# Side-chain swaps in a nanobody against an ESAT-6-like protein

The target was an ESAT-6-like protein from an unclassified Butyrivibrio.

Target sequence: MATKNTVNIQKMMSAATELDNIHASMTKQIKKLDETMSSIKQVWSGEAATTYLKQYDKNYTAFQNMAKAIRGASDALTENCNTYNQADSKAMDIVQKLSHRG

Starting nanobody, numbered sequentially along the chain: QVQLQESGGGLVQAGGSLRLSCKASGIIDDNYKLTWYRQAPGKERELVALILSSGITATVDSVKGRFTISRDNVQNTVYLEMNNLKPEDTAVYYCNAYDRDTGDNYWGQGTQVTVSS

Here is the predicted structure of the unmutated complex.
Amino acid sequence: MATKNTVNIQKMMSAATELDNIHASMTKQIKKLDETMSSIKQVWSGEAATTYLKQYDKNYTAFQNMAKAIRGASDALTENCNTYNQADSKAMDIVQKLSHRG
Amino acid sequence: QVQLQESGGGLVQAGGSLRLSCKASGIIDDNYKLTWYRQAPGKERELVALILSSGITATVDSVKGRFTISRDNVQNTVYLEMNNLKPEDTAVYYCNAYDRDTGDNYWGQGTQVTVSS
Repeated sequence: MATKNTVNIQKMMSAATELDNIHASMTKQIKKLDETMSSIKQVWSGEAATTYLKQYDKNYTAFQNMAKAIRGASDALTENCNTYNQADSKAMDIVQKLSHRG
Repeated sequence: QVQLQESGGGLVQAGGSLRLSCKASGIIDDNYKLTWYRQAPGKERELVALILSSGITATVDSVKGRFTISRDNVQNTVYLEMNNLKPEDTAVYYCNAYDRDTGDNYWGQGTQVTVSS
């Protein structure tokens, strides 16, 4: 547990790691899905197939974008750990300077 | 496959400095997260600092302002610069490489850091 004046950096870094694990798992499953659908495209044809596979392509793009967003969230959590450390150090320096003048 | 080798550990007096190195053999792509962990006797392994390929870093509060992580992408080496060392920093320090696209983890064998009072 962090001090009462700091963010719990350990928990933020653990959350970023969990998001990375989720992203890696999603990426593997998205690849499996694409391989399976490629096989189906080879053996399924006609207007119904064309209509369904167009919707699948849109959904596939959405899955890829979700994976990218999860990675982005992990990066943001990691960067926030650094930002909180810098901001906290600046605040303490300012307080110490004011104390010496007061 | 990635193999990691830590170096730079040793015995140092309190207040002293050490620089740990972790050299990677094999390909370290832009999708790797590189982390230093440490484990003191009888305690659980704890995260110390990490660096992303973008250059973003994070460090835990207990080493804030004393430890700095950095990376040399050309030499496939990550560093931990440790300053103002304290006896409570005594531990085996481990380098970890995590492939954020596959979920694969790679660990070094560790390097001992001992800080005497």

Nothing was tested at the bench, so every structure and every effect on binding here is a computed prediction.

## 1. Candidate D101W

For this binder, D101W was predicted to be roughly binding-neutral. Asp101, in the binder's third complementarity-determining region (CDR3), had formed a salt bridge with target Arg71. Tryptophan gave that up and lay against target His23 and Thr27. Elsewhere, binder Asn31 gained a hydrogen bond to Arg71, and binder Ile56 and Thr57 made contact with target Asn82. The gains may simply have offset the lost charge pair. The starting sequence remained the working design.

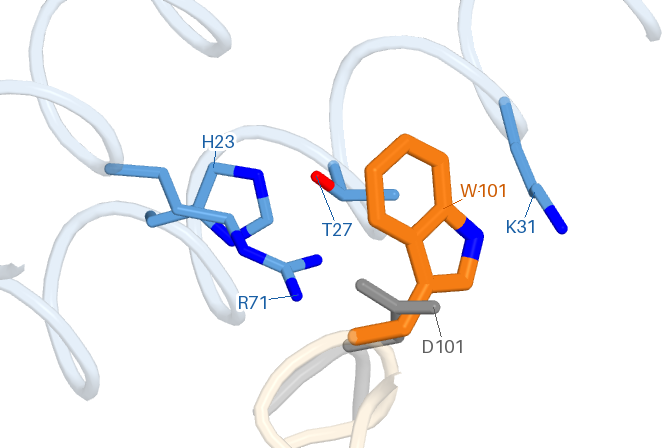
D101W with target His23, Thr27, Lys31 and Arg71, showing the old side chain in gray, the new one in orange and target residues in blue. Here and below, any dashes link polar atoms that lie close in one sampled model; the text goes by what most predictions agree on, which may be fewer bonds.

## 2. Candidate R100Y

As a variant of the working design, R100Y was a stronger predicted binder. In CDR3, Arg100 had made salt bridges with target Asp20 and Asp75 and hydrogen bonds with His23 and Ser74, but it also held a positive charge near target Arg71. Tyrosine rested against His23 and Arg71 and hydrogen-bonded to Asp75. Binder Ile56 and Thr57 also engaged target Asn82, while binder Tyr98 lost some contact with target Asp20 and Asn21.

Relief of charge repulsion, together with aromatic packing, probably outweighed the lost salt bridges. A charged residue has to be judged against all its neighbours. R100Y entered the working design.

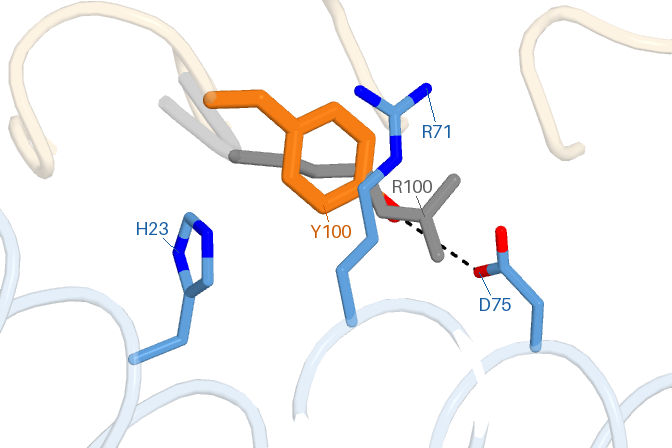
R100Y with target His23, Arg71 and Asp75, the old binder superimposed on the new pose.

## 3. Candidate Y32F

Modelled against the target, variant Y32F showed essentially no change in affinity. Neither tyrosine nor phenylalanine at this CDR1 position kept a consistent contact with the target, so the hydroxyl that the swap removed apparently contributed little. Tyr32 was retained.

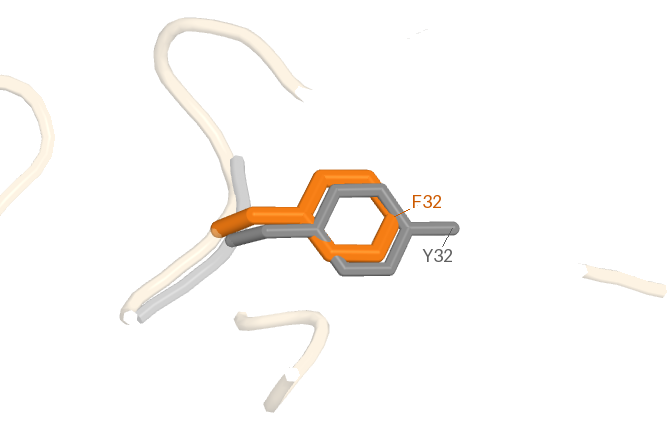
Y32F, with no target residue near enough to be drawn.

## 4. Candidate S54N

For predicted binding to the target, S54N was of little consequence. Ser54 in CDR2 had no lasting partner on the target, and the longer asparagine only grazed target Glu79. A polar group at the rim of an interface is often as well satisfied by water as by protein, which may have been the case here. The swap was not kept.

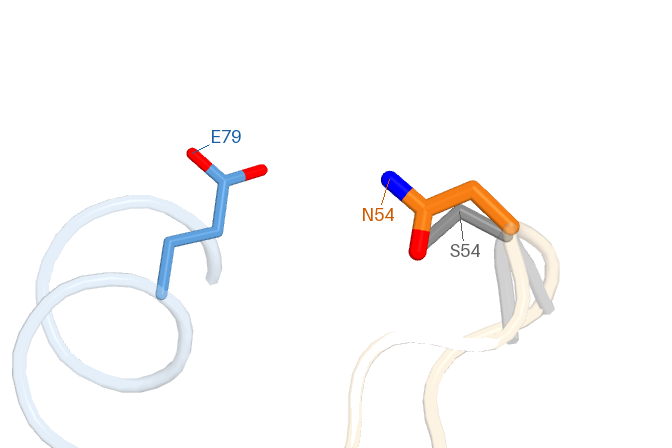
S54N with target Glu79.

## 5. Candidate L52H

Following L52H, the binder was expected to hold the target far less tightly. Leu52 in CDR2 had nestled against target Asp75 and Thr78, about a helical turn apart. With histidine, the binder could not be placed reliably, leaving no new contacts to interpret. A flat, polar ring plausibly fitted this surface less well than a branched hydrocarbon, despite the nearby acid. Leu52 stayed.

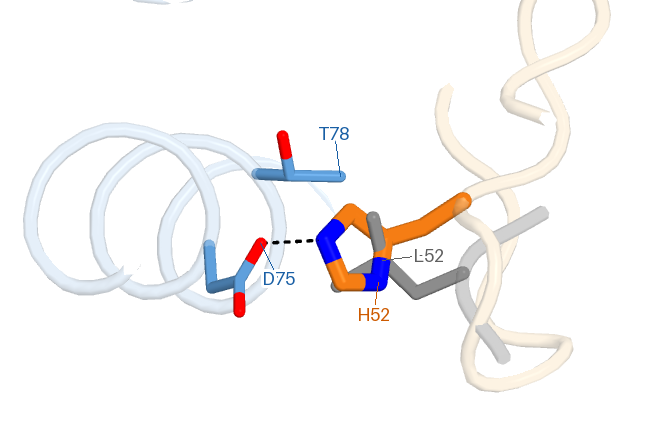
L52H with target Asp75 and Thr78.

## 6. Candidate Y98D

The Y98D swap sharply reduced computed affinity for the target. Tyr98 in CDR3 had lain against target Ala24 and hydrogen-bonded to His23 and to the backbone of Asp20 and Ala24. The variant gave no trustworthy bound arrangement. Aspartate was probably too short to replace those contacts, and its negative charge may have been repelled by target Asp20. The working design kept Tyr98.

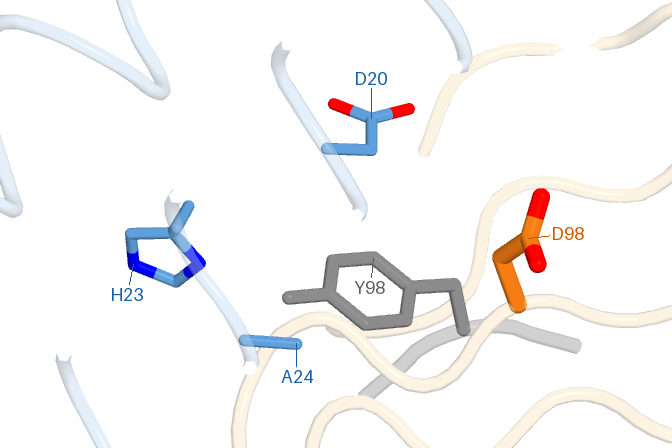
Y98D with target Asp20, His23 and Ala24.

## 7. Candidate D101T

For this binder, D101T was predicted to help binding. In the working design, Asp101 no longer paired with target Arg71 and made only a backbone hydrogen bond to target Lys31. Threonine lost that bond and merely brushed target Thr27, while binder Asn31 gained a hydrogen bond to Arg71.

The benefit may have been indirect, although the same Asn31 bond had appeared with D101W without an improvement. That candidate still carried Arg100 and had a salt bridge to lose, so the comparison was imperfect. D101T was carried forward alongside R100Y.

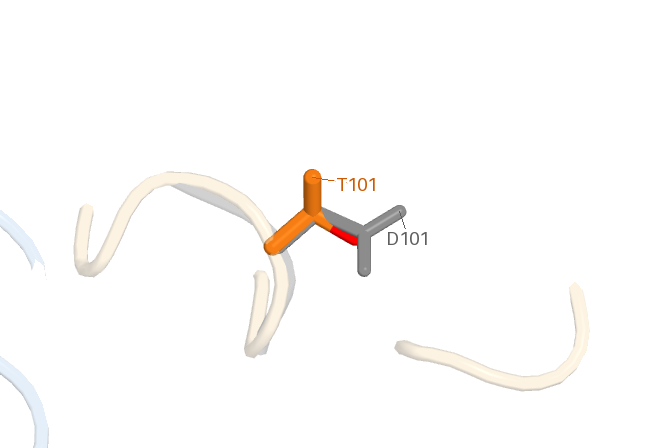
D101T, with no target residue close enough to appear.

## 8. Candidate K33I

As a variant of the working design, K33I was a much weaker predicted binder. Lys33 in CDR1 had formed a salt bridge with target Asp20, and with isoleucine no dependable complex emerged. A shorter, uncharged side chain could not supply that pairing. Because Arg100 was already gone, Lys33 had been the binder's remaining countercharge for Asp20, which may explain the size of the loss. The swap was discarded.

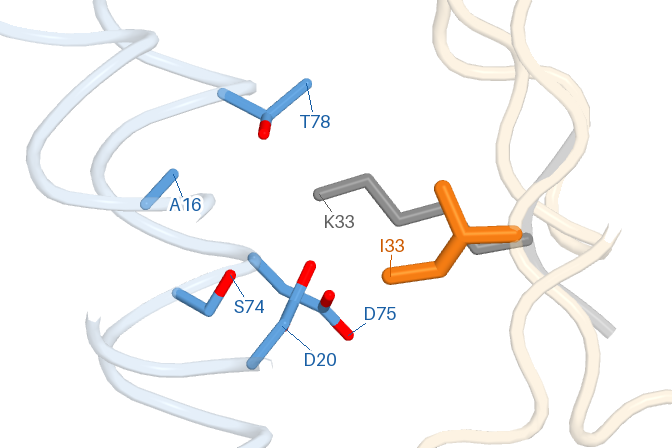
K33I superimposed on the earlier design's pose, with target Ala16, Asp20, Ser74, Asp75 and Thr78.

## 9. Candidate G103D

Modelled against the target, variant G103D showed a large loss in affinity. Gly103 in CDR3 had skimmed target Ala24, Thr27 and Lys28, and with aspartate the binding geometry became uncertain. Pairing with Lys28 might have seemed possible, but glycine allows close approaches and backbone angles that other residues do not, and the loop may have depended on either. Gly103 was kept.

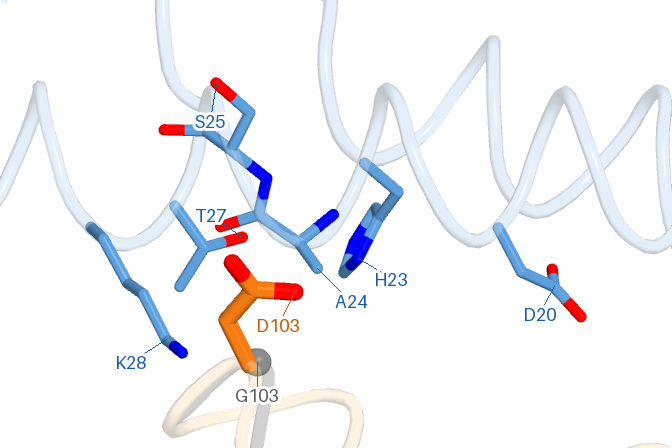
G103D overlaid on the earlier design's pose, with target Asp20, His23, Ala24, Ser25, Thr27 and Lys28.

## 10. Candidate G103W

For predicted binding to the target, G103W was very harmful. The largest side chain replaced a glycine that had sat lightly against target Ala24, Thr27 and Lys28, and again no convincing placement was found. Since a neutral aromatic residue fared as poorly as an acid, crowding or loop distortion seemed a likelier cause than charge. The working design was unchanged.

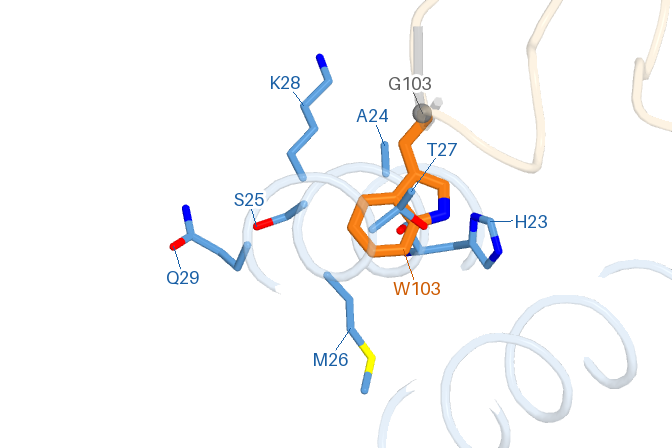
G103W overlaid on the earlier design's pose, with target His23 through Gln29.

## 11. Candidate I56S

Following I56S, the binder was expected to bind less tightly. Ile56 in CDR2 had leaned on target Glu79 and Asn82, which the small serine scarcely reached. Binder Thr59 also lost a hydrogen bond to target Asn85. Even polar residues offer carbon atoms to pack against, and isoleucine's bulk probably made use of them while steadying this stretch of the binder. Ile56 was retained.

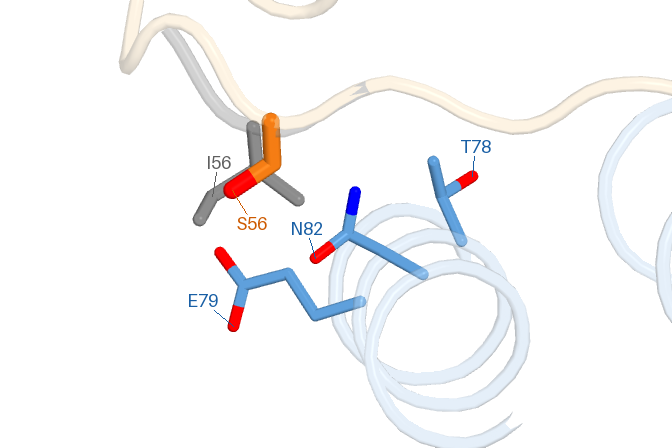
I56S with target Thr78, Glu79 and Asn82.

## 12. Candidate Y98H

The Y98H swap reduced computed affinity for the target. Histidine settled against target Asp20 but lost tyrosine's packing with Ala24 and its hydrogen bonds to His23 and the helix backbone. Binder Tyr100 gained packing with Asp20 and released its hydrogen bond to target Asp75. The setback was milder than with Y98D, suggesting that a ring preserved part of the role, while the full role needed tyrosine's reach and hydroxyl. Tyr98 stayed.

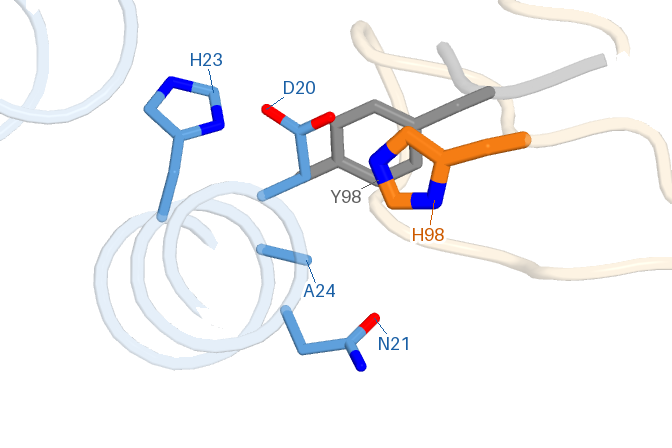
Y98H with target Asp20, Asn21, His23 and Ala24.

## 13. Candidate G103Y

For this binder, G103Y was predicted to hinder binding severely. Where glycine had made only glancing contact, tyrosine pressed against target His23, Ala24, Thr27 and Lys28 and added a backbone hydrogen bond to Lys28. Elsewhere, however, binder Asn31, Leu50 and Leu52 lost their respective contacts with target Arg71, Thr78 and Asp75.

The added bulk may have levered the binder away from that second helical stretch, so richer local contact came at the expense of the wider fit. This agreed with the other swaps at position 103, and glycine remained.

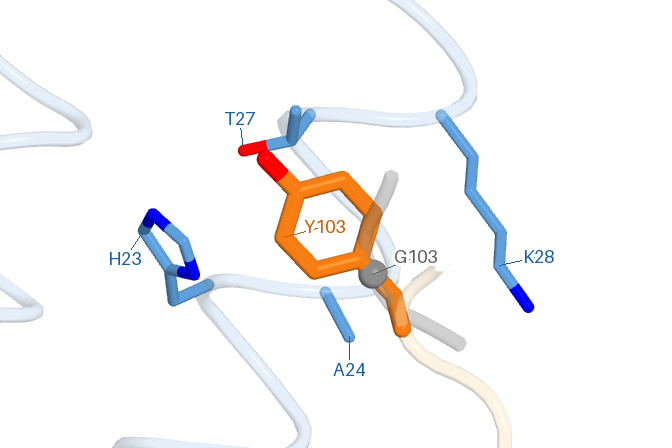
G103Y with target His23, Ala24, Thr27 and Lys28.

## 14. Candidate A58V

As a variant of the working design, A58V was a weaker predicted binder. Ala58 in CDR2 had touched target Met13, and valine additionally reached Thr78, Cys81 and Asn82. Meanwhile, binder Leu50 lost its packing with target Thr78, binder Leu52 parted from target Asp75, and binder Thr59 lost a hydrogen bond to target Asn85. Valine probably acted as a wedge in a space that alanine already filled adequately. The swap was dropped.

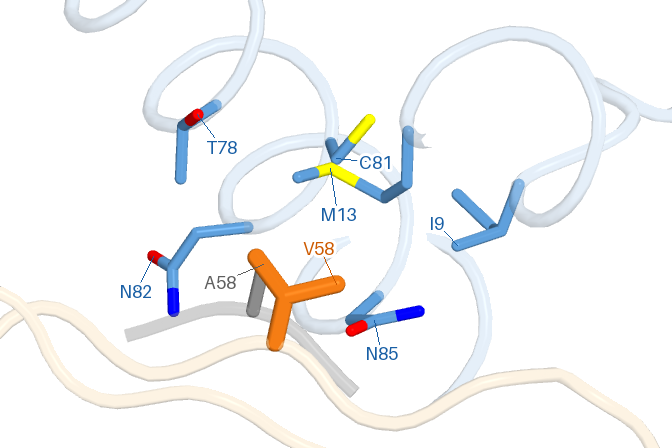
A58V with target Ile9, Met13, Thr78, Cys81, Asn82 and Asn85.

## 15. Candidate S53G

Modelled against the target, variant S53G showed a gain in affinity. Ser53 in CDR2 had only a marginal contact with target Arg71, and glycine had no persistent contact at all, so the local picture did not explain the result. Farther away, binder Tyr98 and Tyr100 both gained packing with target Asp20, and Tyr100 switched its hydrogen bond from target Asp75 to Asp20. Removing the side chain may have let the binder settle differently. S53G joined the working design.

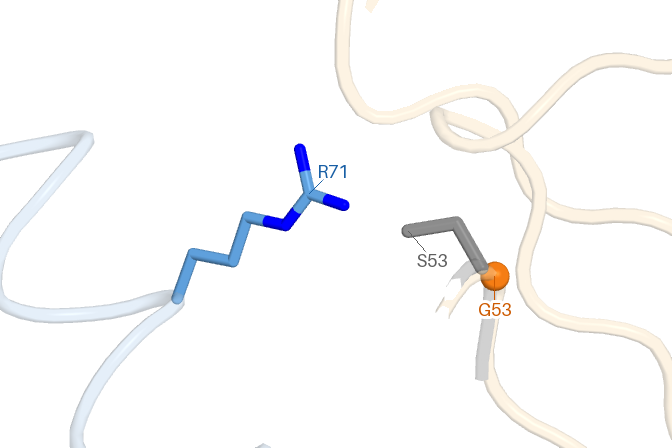
S53G with target Arg71.

## 16. Candidate T57S

For predicted binding to the target, T57S made little difference. Thr57 in CDR2 had hydrogen-bonded to target Asn82 through its backbone, and serine did the same. That bond apparently had no need of threonine's extra methyl group. The working design kept Thr57.

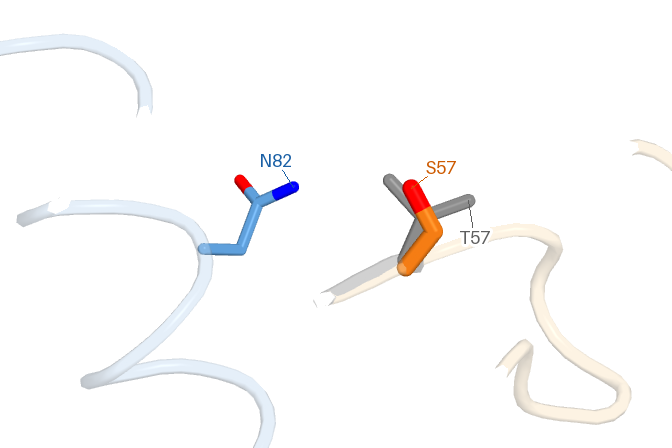
T57S with target Asn82.

## The final design and what the target wanted

The best design overall combined S53G, R100Y and D101T. It was predicted to bind far better than the starting nanobody, and its interface was modelled with confidence.

Final sequence: QVQLQESGGGLVQAGGSLRLSCKASGIIDDNYKLTWYRQAPGKERELVALILGSGITATVDSVKGRFTISRDNVQNTVYLEMNNLKPEDTAVYYCNAYDYTTGDNYWGQGTQVTVSS

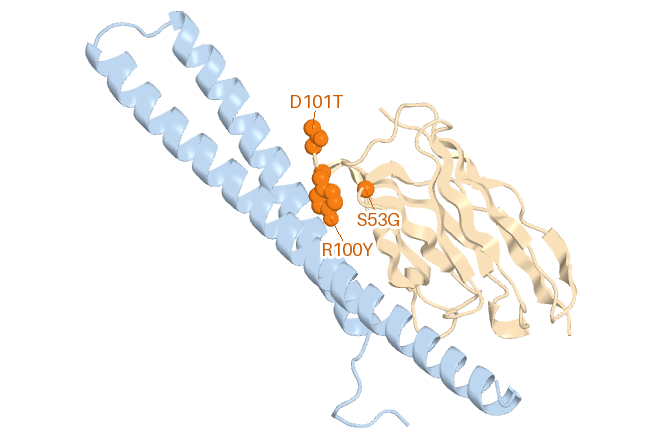
The whole final complex, with the target in pale blue, the binder in pale orange and the side chains that differ from the start as orange spheres.

Around target Asp20, His23 and Arg71, the predictions favored a positive charge at binder position 33 and tyrosines at 98 and 100, whose rings packed while their hydroxyls could form hydrogen bonds. Along target Asp75 to Asn82, they favored aliphatic side chains at binder positions 52 and 56, with a small alanine at 58 beside target Met13. Binder Leu47, Leu50 and Val60 also covered Met13, and binder Lys64 and Asp104 formed salt bridges with target Asp88 and Lys28 respectively, although no swap probed those positions.

Glycine at binder position 53 and threonine at 101 were preferred despite making little direct contact, while conservative swaps at 32, 54 and 57 changed little. The predictions argued against arginine at 100 beside target Arg71, removing the charge of Lys33, making Leu52 or Ile56 polar, and shortening Tyr98. They also disfavored enlarging Ala58 and, far more strongly, Gly103, where a small residue appeared to let the rest of the binder sit against the target.